Reading a nanobody's interface with a GrpB family protein

The surface this nanobody covers on its target, a bacterial GrpB family protein, takes in a helix, the strand beside it and nearby loops, with arginine-bearing helices off to one side.

Target sequence: MPRIIALTDYDPAWPGKYEQEARQIASIFGDQMISIHHIGSTAIPDIRAKPIIDIMVVVRELEKVEQFNPPMISLGYTPRGEMGIPGRRYFRKDTQEVRSHHVHVYQLGHKAIQTQLNFRDYLRAHPAKALAYSQLKSELARKFRTDPERYTESKTDFILEINRLAAIWRDQDS

Starting nanobody: QVQLVESGGGLVQPGRSLRLSCAASGYTLSDDFIAWYRQAPGKQRELVASINPNGYTYYADSVKGRFTISRDNGKNTVYLQMNSLKPEDTAVYYCNVQFIDYWGQGTQVTVSS

Computed backbone of the complex, before any changes:
């Protein structure tokens, strides 16, 4: 069956699902893990999102991440390498044949770490912008219901603008 | 209900020490990955130190050898011992509980002669 873009209202259970998974991932990565974060739309209260928990893991040495592939596979993940972002290790997990988790692993110092945390933190602090993003996603999900690639591509300009605003906001908040 | 209370900041002279505390209620810190971040005016928030549930620690290069993160499970508290403080350590320091993505309100540390 084609993959369908299905947004849901914010689910207050999402933080608990992040926590459960984060504990297991931290046990696997051990002393390589420097930090772990709930990211993406499910980390932003009160907006609509695909019910997929995005997790960022920051590690000391990226080249050692493949050593954790066997225990990550045992936890239900499929390792996917970089998947288009240089310096990332990407893992995806399906629960009952439905995508449930994404894990993004970066080495300390990778630019995406701050960009993605700024994005999350900015939208958490700016409800009007979070609502605008939620409304955009709802519109695009209706328009591209069975076309995940176009759905993702159509959000890019908005995401880039939020990233720009979040970086400015972070500098002023400091 | 989770509550996270940071304390121990203040104004000190260079070369002195401060001990920051991050005390929790409604959540057991020893089961989590705890981090101290800091943010100076005009700078990005940076990871300073972290301690995982197994006791493994991380320190930023700028503080290694001067700062020590530790945990007192009996008091459900994580500490940051800051020795040999420098003016560039001036910042708001935040405690972060990673598995529940919870942040304290921050405590100001000012190092000035």
């Amino acid at each position: 069956m084609p993959r369908i873009i299905a947004l849901t209202d914010y689910d207050p259970a999402w933080p608990g699902k992040y926590e459960q998974e984060a504990r297991q991932i931290a046990s696997i990565f051990g002393d390589q893990m420097i930090s772990i974060h709930h990211i993406g739309s499910t980390a932003i209260p009160d907006i609509r999102a695909k019910p997929i928990i995005d997790i960022m893991v920051v590690v000391r040495e990226l080249e050692k991440v493949e050593q954790f592939n066997p225990p990550m596979i045992s936890l239900g993940y499929t390792p996917r390498g970089e998947m288009g972002i240089p310096g990332r290790r990407y893992f995806r997990k399906d629960t009952q044949e439905v995508r449930s988790h994404h894990v993004h692993v970066y080495q300390l110092g990778h630019k995406a770490i701050q960009t993605q945390l700024n994005f999350r933190d900015y939208l958490r602090a700016h409800p009007a912008k979070a609502l605008a993003y939620s409304q955009l996603k709802s519109e695009l999900a209706r328009k591209f219901r069975t076309d995940p690639e176009r759905y993702t591509e159509s959000k890019t300009d908005f995401i880039l603008e939020i990233n720009r605003l979040a970086a400015i906001w972070r500098d002023q908040d400091s | 209900q989770v509550q996270l209370v940071e304390s121990g900041g203040g104004l000190v002279q260079p070369g002195r020490s401060l001990r920051l505390s991050c005390a929790a209620s409604g959540y057991t810190l020893s089961d989590d990955f705890i981090a101290w971040y800091r943010q100076a005016p005009g700078k990005q928030r940076e990871l300073v130190a972290s301690i995982n549930p197994n006791g493994y620690t991380y320190y930023a290069d700028s503080v290694k050898g001067r700062f020590t993160i530790s945990r007192d499970n009996g008091k459900n508290t994580v500490y940051l011992q800051m020795n040999s403080l420098k003016p560039e350590d001036t910042a708001v320091y935040y405690c972060n509980v990673q598995f529940i993505d919870y942040w304290g309100q921050g405590t100001q540390v000012t190092v000035s002669s």

Residues are numbered sequentially along each chain, not by an antibody scheme. All structures and effects described here are computed, and none has been confirmed by experiment. Each mutant is built on the running best and compared with it, beginning with the starting nanobody.

What happens with F99L? The binder's Phe99, in CDR3, rests against the target's Ala22, Arg23, Ala26 and Ile36, between helix and strand. The substitution is predicted to weaken binding. Leucine keeps only Ala22 and Arg23, and binder Gln98 loses its backbone hydrogen bond to target Tyr18. The smaller side chain probably cannot span the site.

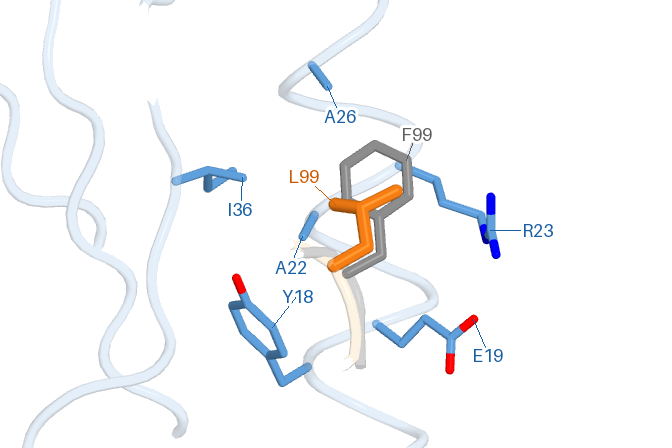
F99L, with the old side chain gray, the new one orange and target residues, including Ala22, Arg23, Ala26 and Ile36, blue. Here and below, any dashes link polar atoms that lie close in one sampled model; the discussion ignores those that don't recur across predictions.

How do Y58F and I100L fare together? Tyr58 of CDR2 lies on the target's Ile34 and Leu108, and Ile100 of CDR3 on its Glu19. The pair is predicted to improve binding, and this mutant becomes the running best. Phe58 adds target Arg60, Leu100 only grazes Glu19, and framework Gln44 gains contact with target Gln114 and Arg170. The binder may settle differently, but neither substitution can be credited alone.

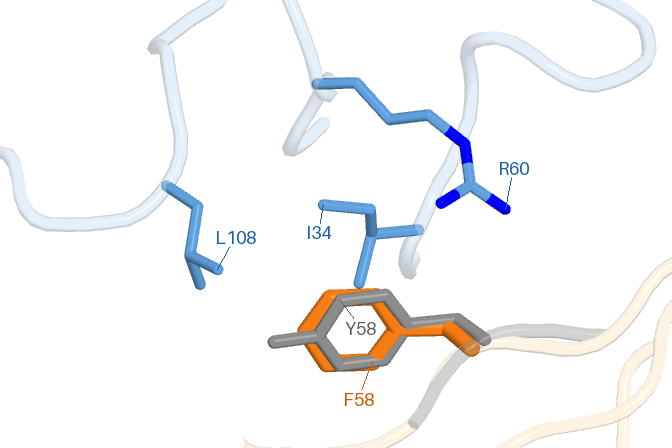
Y58F beside target Ile34, Arg60 and Leu108.

What about S50L with Q98T? Ser50 of CDR2 hydrogen-bonds to the target's Ile34 backbone, while Gln98 of CDR3 touches target Ser35 and hydrogen-bonds to Tyr18 and Ile36. This mutant is expected to reduce affinity sharply, and no reliable complex emerges. Leucine has no hydroxyl and threonine is shorter than glutamine, so either could break a link to the strand.

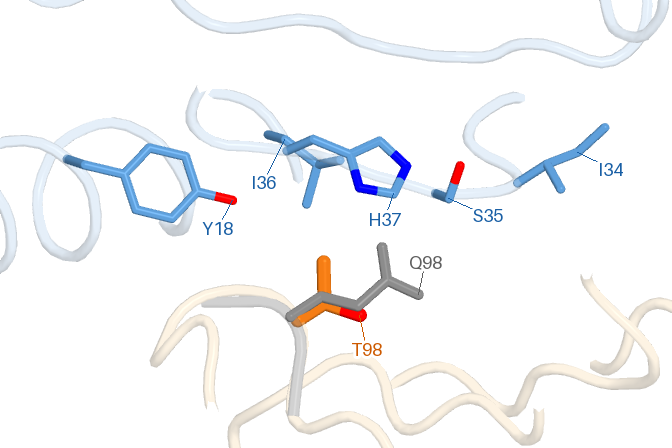
Q98T laid onto the earlier design's pose, with target Tyr18, Ser35 and Ile36.

Where do N52Y and F99A lead? Asn52 of CDR2 brushes the target's Gly30 and Asp31, and Phe99 bridges helix and strand. Together they are predicted to impair binding severely, leaving the binder's placement uncertain. Losing the ring at 99 is a plausible cause, although tyrosine might also crowd the target loop.

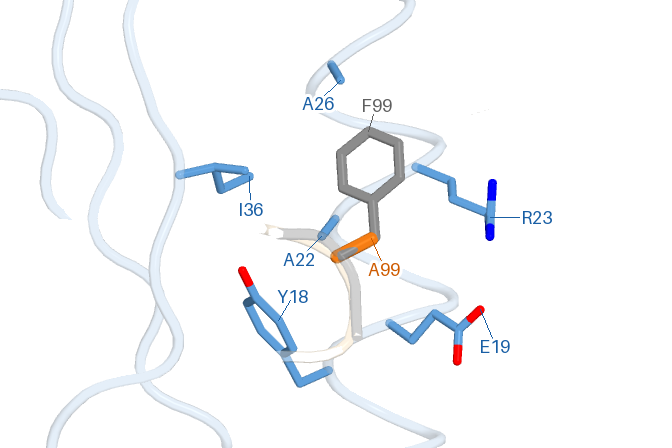
F99A laid onto the earlier design's pose, with target Ala22, Arg23, Ala26 and Ile36.

What follows from F33E and D101S? Phe33 of CDR1 contacts the target's Met33 and Ile34, and Asp101 of CDR3 forms salt bridges with its Arg120 and Arg124. The combination is predicted to be strongly deleterious, with no dependable binding geometry. It brings a charge toward nonpolar residues and removes one from beside arginines, and either might be costly.

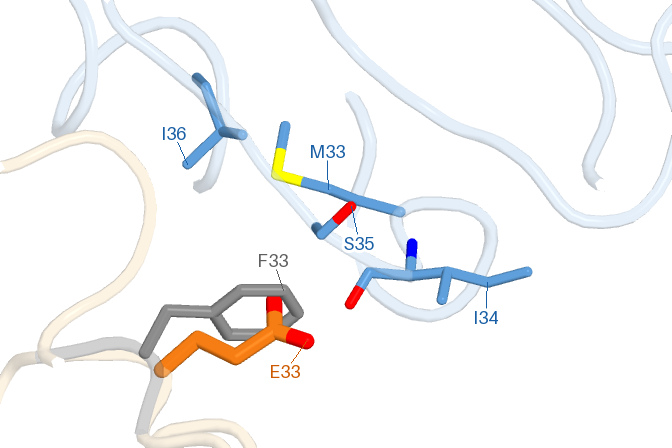
F33E laid onto the earlier design's pose, with target Met33 and Ile34.

What if Y56F accompanies F99L? Tyr56 of CDR2 leans on the target's Asp31, and Phe99 still has its four partners. This mutant is predicted to weaken binding. Phe56 adds target Arg60, but Leu99 again misses Ala26 and Ile36, and Ser50 loses its hydrogen bond. The resemblance to F99L alone points toward the leucine.

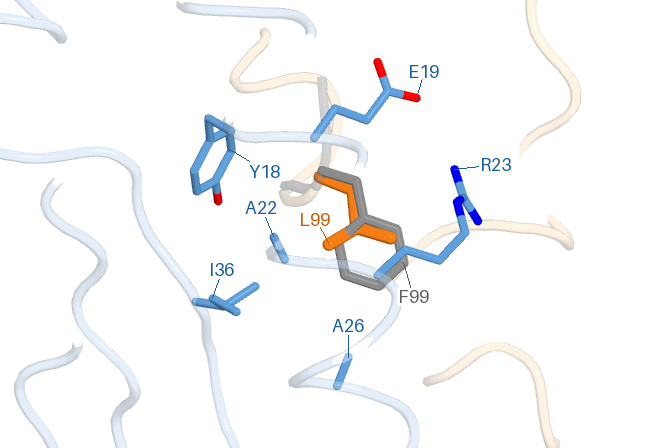
F99L near target Ala22, Arg23, Ala26 and Ile36.

What does F33L do by itself? The binder's Phe33 sits against target Met33 and Ile34. The substitution is expected to enhance affinity and joins the running best. Leucine touches only Met33, and Gln44 loses target Gln114, so added contact cannot explain the gain. Perhaps the ring is too bulky here.

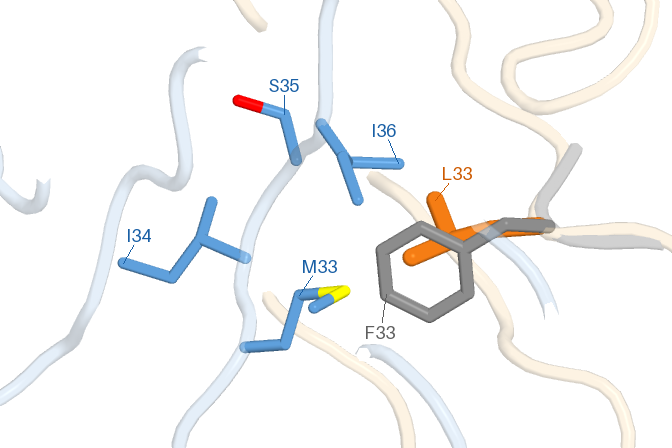
F33L next to target Met33 and Ile34.

How does S50R behave? The binder's small Ser50 hydrogen-bonds to the backbone of target Ile34. Arginine is predicted to impair binding greatly. It bonds to the backbones of both Met33 and Ile34, yet brings its positive charge near target Arg60, while binder Gln39, Gln44 and Phe58 each lose a contact. Repulsion and bulk probably outweigh the extra bond.

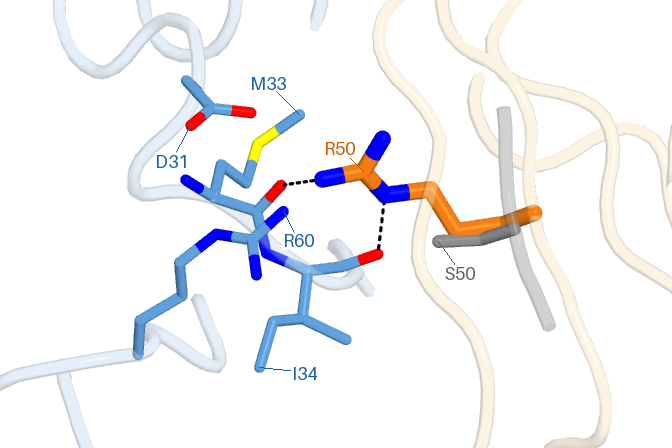
S50R among target Met33, Ile34 and Arg60.

What is the effect of Y56F alone? The binder's Tyr56 now lies along target Gly30 and Asp31. The substitution is predicted to be neutral and is not kept. Phenylalanine retains Asp31 but not Gly30, suggesting that the tyrosine hydroxyl contributes little.

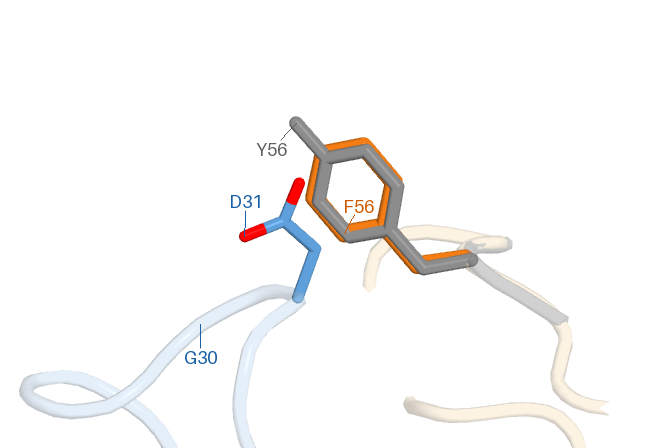
Y56F beside target Gly30 and Asp31.

And Y27A with F99L? Tyr27 of CDR1 hydrogen-bonds to the target's Arg23, which Phe99 also touches. A large loss is expected, as the pair is predicted to be highly deleterious. Ala27 makes no lasting contact, and Leu99 keeps only Ala22 and Arg23. The drop exceeds that of F99L earlier, hinting that Tyr27 matters, though the background differs.

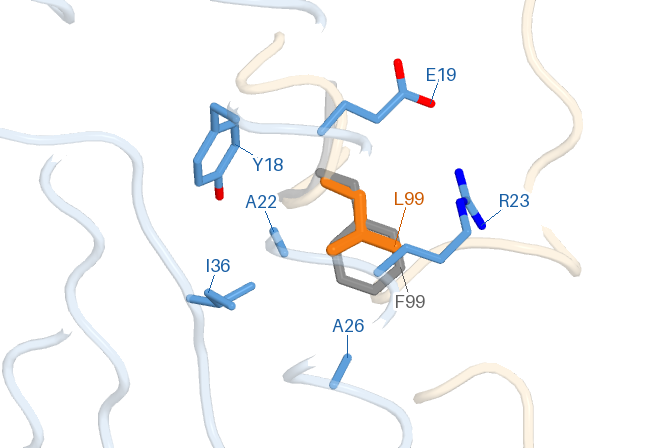
F99L against target Ala22, Arg23, Ala26 and Ile36.

What comes of L33I plus L100P? The binder's Leu33 contacts target Met33, and Leu100 just skims Glu19. These substitutions are predicted to weaken binding drastically, and the binder finds no convincing position. Proline could distort CDR3 next to Phe99, although isoleucine's branching near the backbone may also fit poorly.

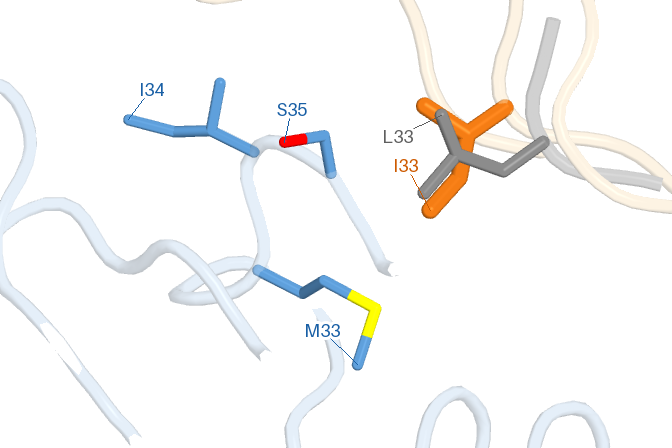
L33I laid onto the earlier design's pose, with target Met33, Ile34 and Ser35.

How does F99N turn out? The binder's Phe99 covers target Ala22, Arg23, Ala26 and Ile36. Asparagine is expected to reduce affinity greatly, and the complex cannot be modelled reliably. A short polar amide presumably suits this largely nonpolar patch even less than leucine does.

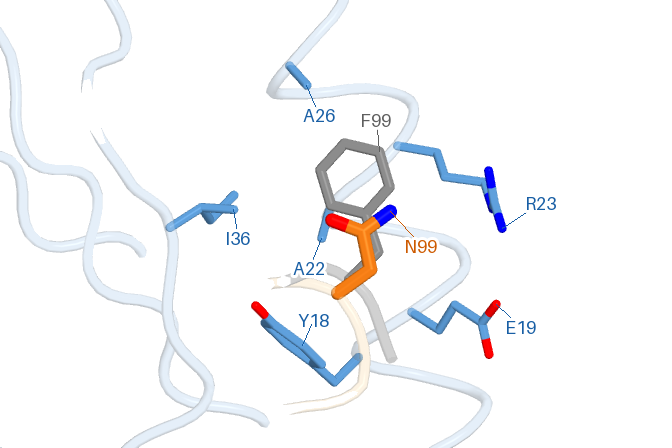
F99N laid onto the earlier design's pose, with target Ala22, Arg23, Ala26 and Ile36.

What does the reversal F58Y show? The binder's Phe58 meets target Ile34, Arg60 and Leu108. Restoring tyrosine is predicted to be neutral, so phenylalanine stays. Tyr58 gives up Arg60, while Gln44 gains a hydrogen bond to target Gln114. Either ring seems to serve, which cautions against crediting the earlier gain to Y58F.

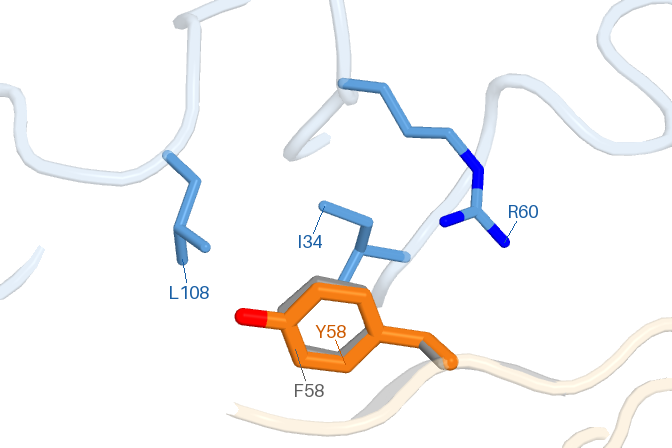
F58Y with target Ile34, Arg60 and Leu108.

What if D31K joins F58Y? The binder's Asp31, in CDR1, hydrogen-bonds through its backbone to target Arg23, and Phe58 touches Ile34, Arg60 and Leu108. This mutant is predicted to leave binding about the same and is set aside. Tyr58 again drops Arg60, and Lys31 keeps the backbone bond, which likely explains why reversing the charge is tolerated.

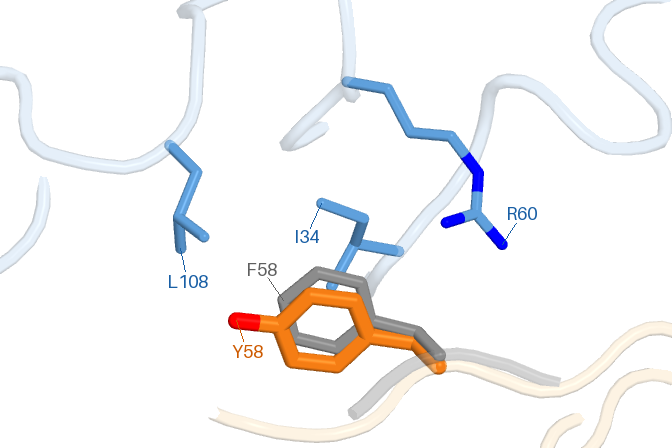
F58Y alongside target Ile34, Arg60 and Leu108.

Where does L33S leave things? The binder's Leu33 touches only target Met33. Serine is expected to have little effect on affinity, and leucine is retained. Ser33 makes only faint contact with Met33, while binder Asn52 gains a hydrogen bond to the backbone of target Gly30. Extensive packing at 33 appears unnecessary.

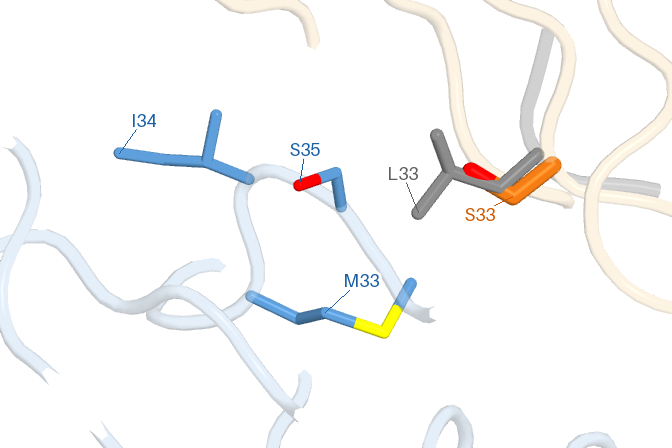
L33S near target Met33, Ile34 and Ser35.

What do I34V and Y56S bring? The binder's own Ile34, in CDR1, has no persistent target contact, and its Tyr56 lies on target Gly30 and Asp31. The pair is predicted to be beneficial and becomes the running best. Ser56 touches Asp31 and hydrogen-bonds to it, while Val34 stays clear of the target. A short hydroxyl side chain may suit that carboxylate, but valine could also help by adjusting the binder's core.

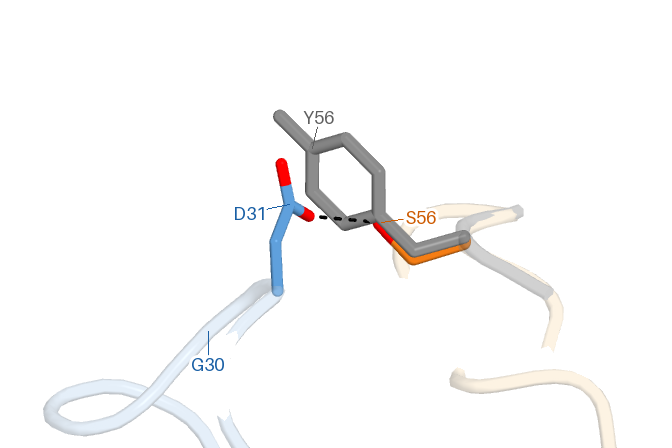
Y56S beside target Gly30 and Asp31.

This mutant is the best overall, carrying F33L, I34V, Y56S, Y58F and I100L. Its interface is modelled with confidence, and it is predicted to bind far better than the starting nanobody.

Final nanobody: QVQLVESGGGLVQPGRSLRLSCAASGYTLSDDLVAWYRQAPGKQRELVASINPNGSTFYADSVKGRFTISRDNGKNTVYLQMNSLKPEDTAVYYCNVQFLDYWGQGTQVTVSS

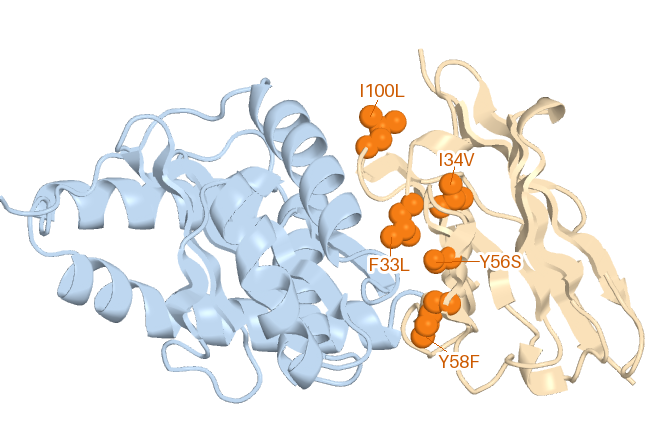
The whole final complex, with the target pale blue, the binder pale orange and the side chains that differ from the start as orange spheres.

What does this target want from a binder? Most clearly, the predictions favor phenylalanine at binder position 99, spanning target Ala22, Arg23, Ala26 and Ile36. They favor small, polar Ser50 against the target's Ile34 backbone, and either phenylalanine or tyrosine at 58 over Ile34 and Leu108. At 33, leucine is preferred to phenylalanine, and serine does about as well as leucine.

With less certainty, since these positions changed only in pairs, the predictions favor keeping Tyr27 by target Arg23, Gln98 along the strand and acidic Asp101 by target Arg124. They also favor Ser56 by target Asp31, together with Val34. They disfavor smaller or polar side chains at 99, a long positive one at 50 near target Arg60, and possibly proline at 100.